Interviewer: What is the target, and where does the binder sit?

Designer: It is an 8-oxo-dGTP diphosphatase from the Terrabacteria group. The site spans an exposed strand, a helix and nearby loops.

Interviewer: The target sequence is: MQGYNLVAVFSADGQKMLMCRRIKDPYKGLKNFVGGKIEAGENGVDAAYRELFEETGITREDIALVHLMDFTYPLDPCYVEVYAGQLKRDVPINGEENPLFWSGLDSDFFDMRQYAGEGNIGHIMEHIKLNYDKIFLTKGKFK

The starting minibinder, 77 residues long, is: MEEEEERSEELEPFVERLAQHFAKVFVRRFGADARVDLVSIVSVYVRNDDGRTSLRIVITISRDDDGDVMVVEIILH

Co-folded model of the target and the binder:
Amino acid sequence: MQGYNLVAVFSADGQKMLMCRRIKDPYKGLKNFVGGKIEAGENGVDAAYRELFEETGITREDIALVHLMDFTYPLDPCYVEVYAGQLKRDVPINGEENPLFWSGLDSDFFDMRQYAGEGNIGHIMEHIKLNYDKIFLTKGKFK
Amino acid sequence: MEEEEERSEELEPFVERLAQHFAKVFVRRFGADARVDLVSIVSVYVRNDDGRTSLRIVITISRDDDGDVMVVEIILH
Repeated sequence: MQGYNLVAVFSADGQKMLMCRRIKDPYKGLKNFVGGKIEAGENGVDAAYRELFEETGITREDIALVHLMDFTYPLDPCYVEVYAGQLKRDVPINGEENPLFWSGLDSDFFDMRQYAGEGNIGHIMEHIKLNYDKIFLTKGKFK
Repeated sequence: MEEEEERSEELEPFVERLAQHFAKVFVRRFGADARVDLVSIVSVYVRNDDGRTSLRIVITISRDDDGDVMVVEIILH
């Protein structure tokens, strides 16, 4: 079964998240998290760091990724591993294939006209909120 | 103890929204005439090798006329 990953990256101040615009189908023109294919025999967390580095230049020294959730579609078949983390410090971002941008956190992430994944970005954002303390480096909780 | 109770209470509405959302995705994929005849939600806590406890959710959705099935497995870590 082909595996894919998605990596949600938050800015060092915790106010923005890194997104890309899809230039190819599926979801051409829509916003998505960075990610790609998990290679045969590749460890899932290693694949997440590799795809993040390849697409953005962000390294393991810049961020600690948390394995947040998985979606599996047995009838396709495929699966998606979702990771999240906050940058320890702001770093230069290099996008080669898909345009990268920093997005605010006050959007309707369930809007299928804006976001890839048929609403999954919304579910990912909800689960990030439930796991705030594991993901964000800041001292206090915020809602 | 209180943190585990609070987390469990927060996860229940999340699971419900997941199921409602995937029912909408099913209708969108198979057309406005699609009737959702069965929504099955099965969830179980699983203990991972690294000591984490995760919630495994399987959502199955079908319609009556041609056996269309959508199956999504979600694991929340």

How should we read the trials?

Designer: All structures and outcomes are computed, so experiments might show something different. Each trial mutates the template, meaning the best design so far.

Interviewer: Would A32L+R52E+I74V outcompete the starting template?

Designer: Plausibly not; they are predicted to be evenly matched. Binder position 32, in a loop, has no lasting contact either way, and Glu52 loses Arg52's faint touch on target His67. On the binder's third strand, the smaller Val74 rests against target Phe71 as isoleucine does. The template stays.

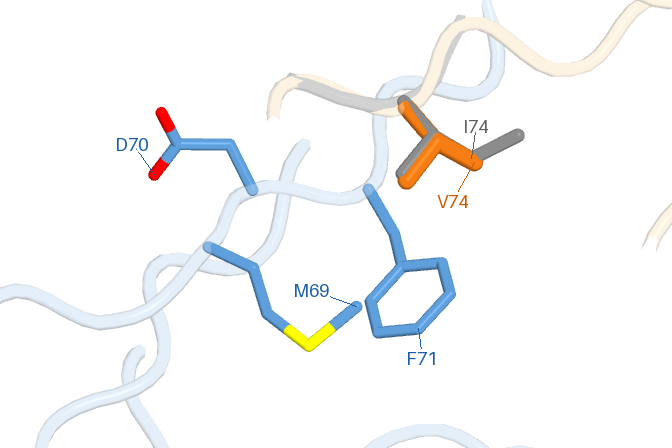
I74V beside target Met69, Asp70 and Phe71, with the old side chain gray, the new one orange and target residues blue. These views use one predicted model apiece and draw its polar contacts as dashes; the text counts only contacts that most of the models share.

Interviewer: Would F14Y+L18D+R29D be worth keeping?

Designer: No, predicted binding declines. All three lie in the binder's first helix. Tyr14 keeps target His127 and Leu130 but loses His123 and Glu126. Asp18 stays against target His123 and adds a hydrogen bond. Asp29 replaces a salt bridge to target Glu118 with like charges close together. Repulsion is a plausible cost, though it isn't isolated here.

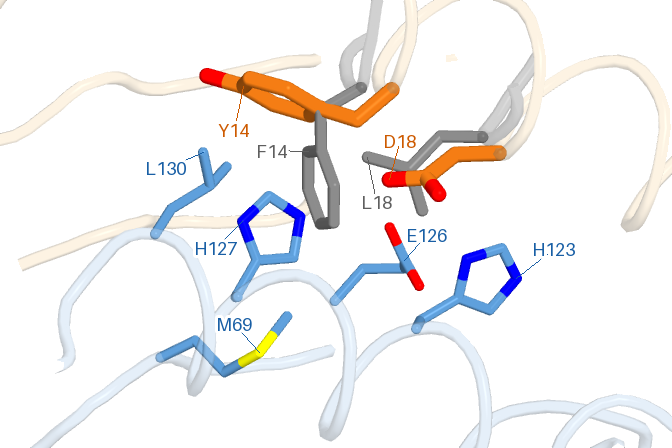
F14Y+L18D near target His123, Glu126, His127 and Leu130.

Interviewer: Would swapping the template for H21N improve our hit?

Designer: Yes, it is a predicted improvement. In the first helix, Asn21 keeps histidine's hydrogen bond to the target's Glu118 backbone and its contact with His123. It gives up target Gly119 but gains a hydrogen bond to His123, so the compact amide may suit this polar spot better. H21N joins the template.

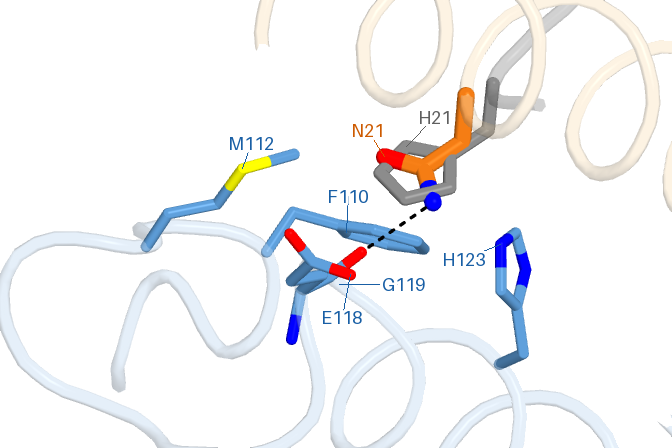
H21N among target Glu118, Gly119 and His123.

Interviewer: Would F22Q+V44T+H77R be preferred over that template?

Designer: No, neither is expected to bind better. At the binder's tip, Arg77 turns a hydrogen bond with target Asp70 into a salt bridge but loses target Met69. In the helix, Gln22 trades packing against target Phe71 for a brush with Asn120, while strand position 44 stays out of contact. Binder Glu10 and Asn21 also let go of target Leu130 and His123, respectively. Gains and losses may cancel.

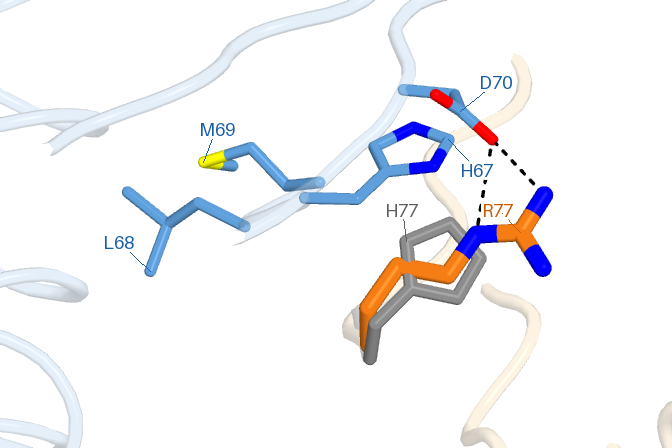
H77R beside target His67, Leu68, Met69 and Asp70.

Interviewer: Would I74K outcompete the template?

Designer: Plausibly not; they look level in the predictions. Lys74 still lies against target Phe71, presumably using its hydrocarbon stem, and hydrogen-bonds to target Asn120. Other contacts shift both ways: binder His77 gains a backbone hydrogen bond to target His127, while binder Asn21 loses its bond to His123. The template keeps isoleucine.

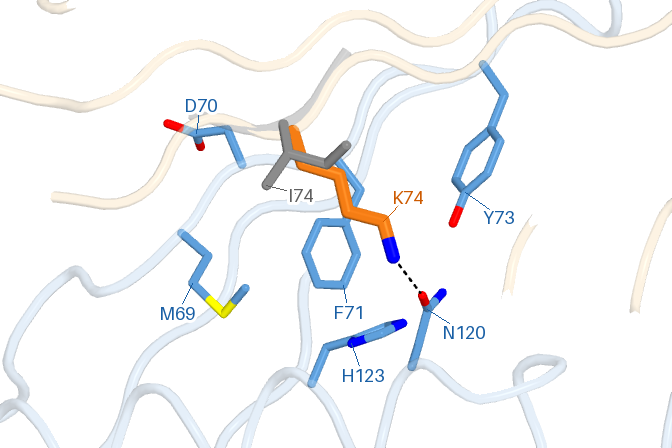
I74K near target Phe71, Tyr73, Asn120 and His123.

Interviewer: If E10K were adopted, would it be worth keeping?

Designer: Not especially; modelled binding barely changes. Glu10, early in the binder's helix, leans on target Leu130, whereas lysine only grazes it. Charge seems to matter little here.

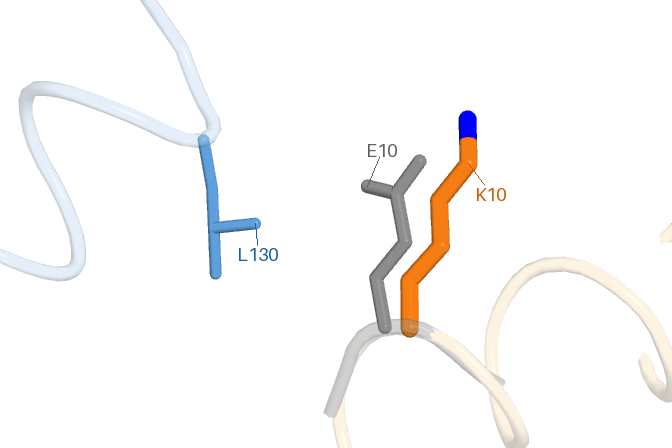
E10K next to target Leu130.

Interviewer: Would switching to F14L+F22Q+H77R improve our hit?

Designer: Yes, predicted binding improves. Leu14 keeps only target Leu130 from phenylalanine's broad patch, and Gln22 leaves target Phe71. Arg77 retains histidine's contacts with target His67, Leu68 and Met69, makes a salt bridge to Asp70, and adds a hydrogen bond to His67 and a backbone hydrogen bond to His127. Elsewhere, binder Asn21 loses its bond to His123, and binder Arg52 nears the like-charged target Lys134.

F22Q+H77R brings no gain alongside V44T, so Leu14 may help the interface settle, but no variant isolates it. All three mutations enter the template.

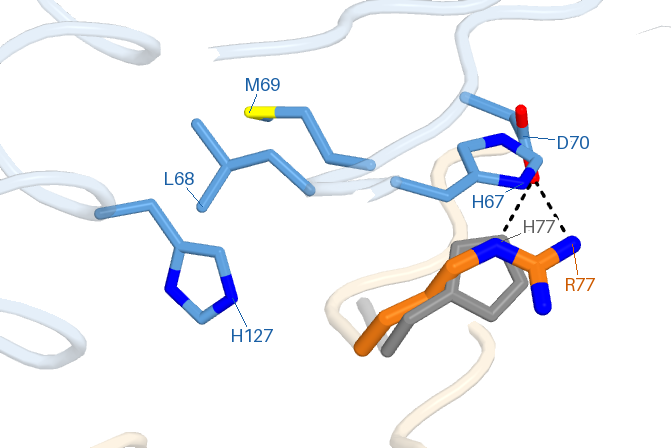
H77R with target His67, Leu68, Met69, Asp70 and His127.

Interviewer: Would V25N+R29H+M70I be preferred for engaging the target?

Designer: No, the template is predicted to bind far better. In the helix, Asn25 still meets target Glu118, but His29 loses the salt bridge to it, and binder Asn21 loses its bond to that residue's backbone. The binder's strand position 70 remains peripheral. A loosened hold around Glu118 is the likely cost.

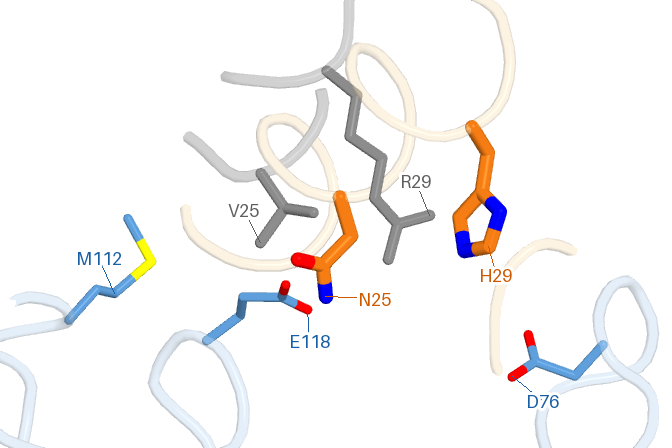
V25N+R29H near target Asp76, Met112 and Glu118.

Interviewer: Would R17K+V69P+E73D outcompete the template?

Designer: No, it is expected to lose. Lys17 keeps the positive charge in the helix but not arginine's salt bridge to target Glu126. In the binder's strand, Asp73 preserves backbone pairing with target Thr72, while Pro69 drops a light contact with target Leu75. Proline lacks a backbone NH and often disturbs strands, so it may share the blame.

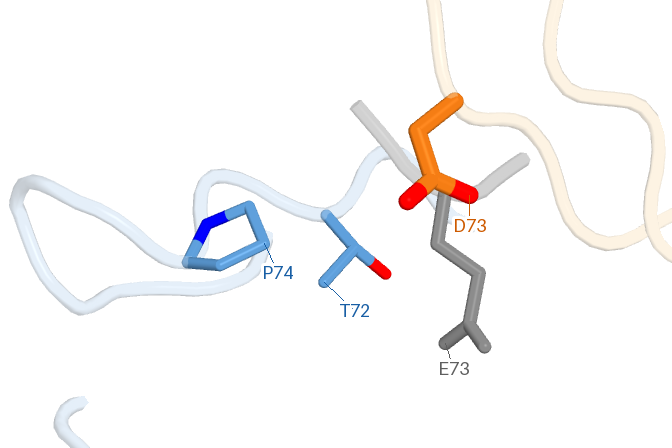
E73D opposite target Thr72 and Pro74.

Interviewer: Would V25H+I75F+L76I be worth adopting?

Designer: No, computed binding declines sharply. Each position keeps its partners: His25 meets target Glu118, Phe75 pairs with the backbone of target Asp70, and Ile76 touches target Met69 and His127. Yet binder Arg17 loses its salt bridge and Asn21 its bond to the Glu118 backbone. The new shapes may displace the helix.

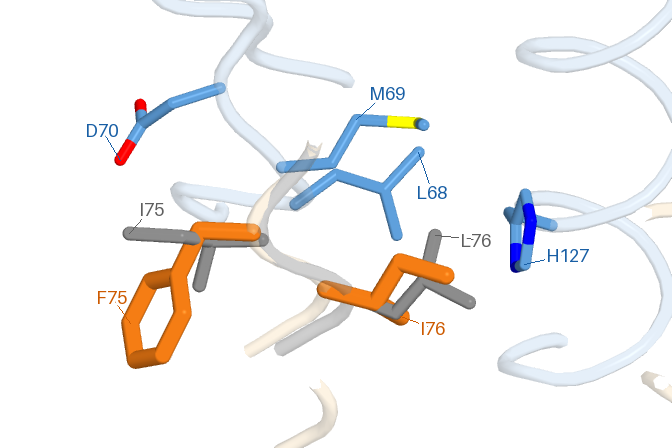
L76I+I75F beside target Leu68, Met69, Asp70 and His127.

Interviewer: Would trading the template for L11N+L18M+L76V improve our hit?

Designer: No, it is a large predicted setback. In the helix, Asn11 loses faint contacts with target His127 and Leu130, while Met18 reaches His127 as well as His123. The shorter Val76 no longer reaches target Met69, and binder Asn21 moves from target Glu118 and His123 to Phe110. Altered hydrophobic packing may be shifting the helix.

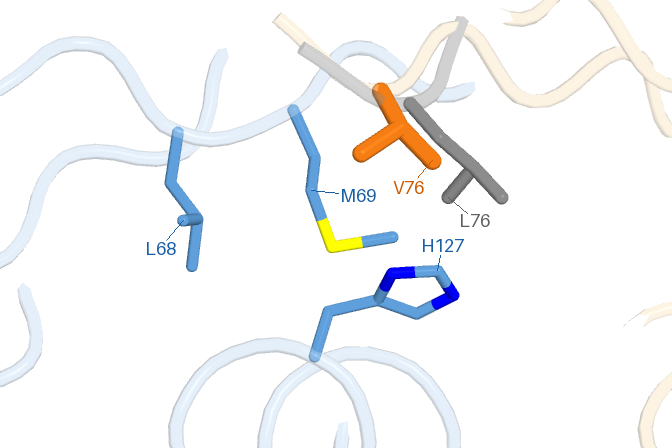
L76V near target Leu68, Met69 and His127.

Interviewer: Would L11F+K24R+R28Y be preferred over the template?

Designer: No, the template's modelled binding is much better. Along the helix, Phe11 makes no lasting contact, and Arg24 leaves target Met112 for a salt bridge with Asp108. Tyr28 lies against target Met112 and Arg113 but cannot replace arginine's salt bridge to Glu118, and binder Asn21 again loses its partners. The new ion pair apparently fails to compensate.

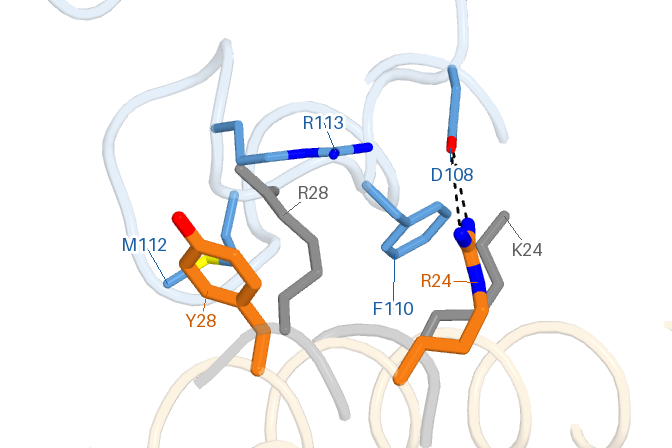
R28Y+K24R near target Asp108, Phe110, Met112 and Arg113, with the old binder overlaid on the new pose.

Interviewer: Would E10Q+E73I+L76M outcompete the template?

Designer: No, it is predicted to lose badly. The binder sits in a different pose. Gln10 still skims target Leu130, but Ile73 loses backbone pairing with target Thr72, and Met76 leaves target Met69 and His127. With the whole binder moved, cause and consequence are hard to separate.

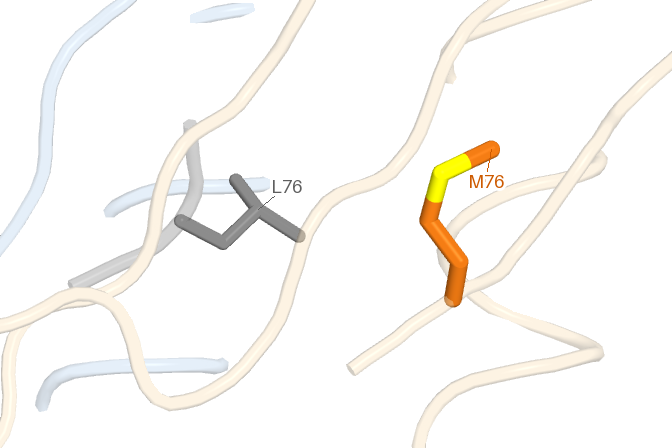
L76M, with the old binder overlaid on the new pose and no target residue near enough to draw.

Interviewer: Would R52Y+M70Y+E73V be worth keeping?

Designer: No, predicted binding falls steeply. In the binder's strands, Tyr52 removes the like charge near target Lys134, Tyr70 only brushes target Tyr73 and Leu75, and Val73 keeps the backbone bond to target Thr72. Those local contacts don't explain the drop. Farther away, however, binder Asn21 and Arg28 lose their bonds to target Glu118.

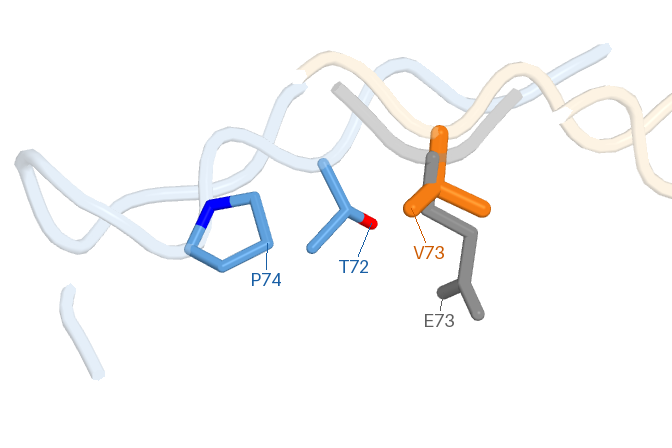
E73V opposite target Thr72 and Pro74.

Interviewer: Would R29H alone improve our hit?

Designer: No, the prediction is a major setback. Histidine, shorter and mostly neutral, settles against target Met112 instead of forming a salt bridge to Glu118. Binder Asn21 also loses target Glu118 and His123, and new contacts with Phe110 don't make up for it. This suggests Arg29 anchors the helix, and that R29H could account for the drop with V25N+R29H+M70I.

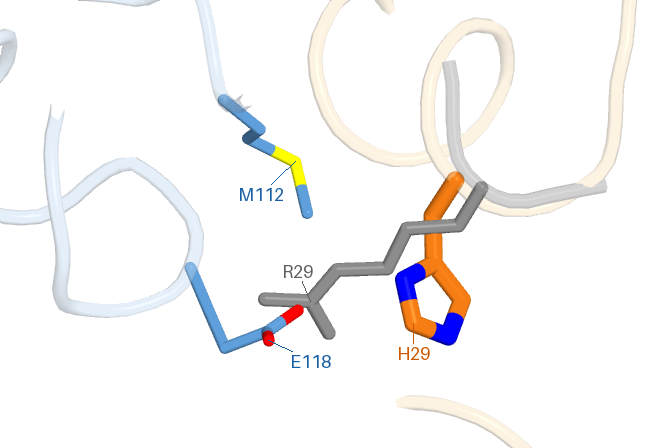
R29H near target Met112 and Glu118, with the old binder overlaid on the new pose.

Interviewer: Would V69P+E73I+R77L be preferred over the template?

Designer: No, the template is expected to bind far better. The variant cannot be placed reliably, so its contacts are unknown. Leucine cannot reproduce binder Arg77's salt bridge to target Asp70, and the other mutations may disturb the strand that pairs with target Thr72, but their shares can't be separated.

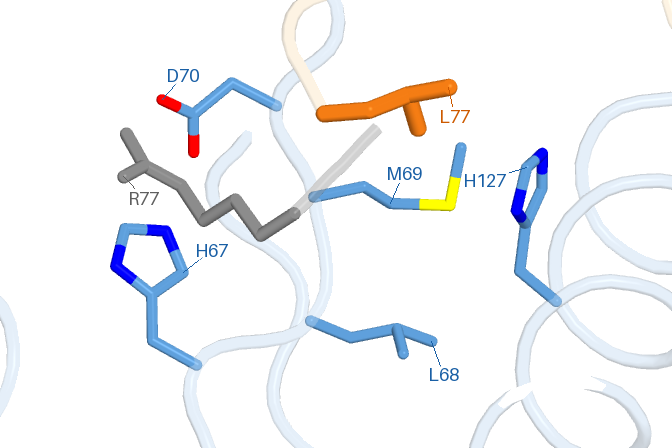
R77L with target His67, Leu68, Met69, Asp70 and His127.

Interviewer: Which design comes out best overall?

Designer: The one carrying F14L+H21N+F22Q+H77R, predicted to bind far better than the start, with a confidently modelled interface. Its sequence is: MEEEEERSEELEPLVERLAQNQAKVFVRRFGADARVDLVSIVSVYVRNDDGRTSLRIVITISRDDDGDVMVVEIILR

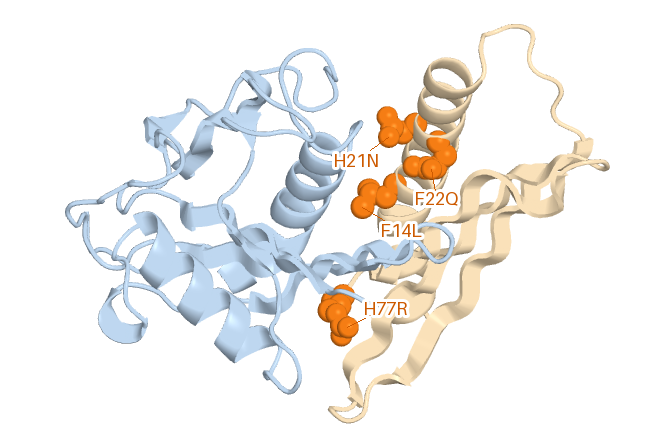
The whole final complex, with the target pale blue, the binder pale orange and side chains that differ from the start as orange spheres.

Interviewer: So what does this target want from a binder?

Designer: The predictions favor a strand and a helix working together. Binder Glu73, Ile75 and Arg77 pair through their backbones with target Thr72, Asp70 and Leu68, respectively. Binder Val71, Val72, Ile74 and Leu76 supply hydrophobic packing, with valine or lysine tolerated at 74. In the favored combination, arginine at 77 reaches target Asp70, alongside binder Leu14 and Gln22.

On the helix, they favor a small amide at 21 bonding to the backbone of target Glu118, and long positive side chains facing the target's acids: Arg17 at Glu126, and Arg28 and Arg29 at Glu118. The evidence is cleanest for Asn21 and Arg29, each examined by a single mutation.

They argue against histidine or an acid at binder position 29 and, less surely because those mutations come in groups, against proline in the strand or replacing binder Glu73 or Leu76. Above all, they favor keeping the hold on target Glu118, whose loosening repeatedly accompanies large predicted losses even when new contacts appear elsewhere.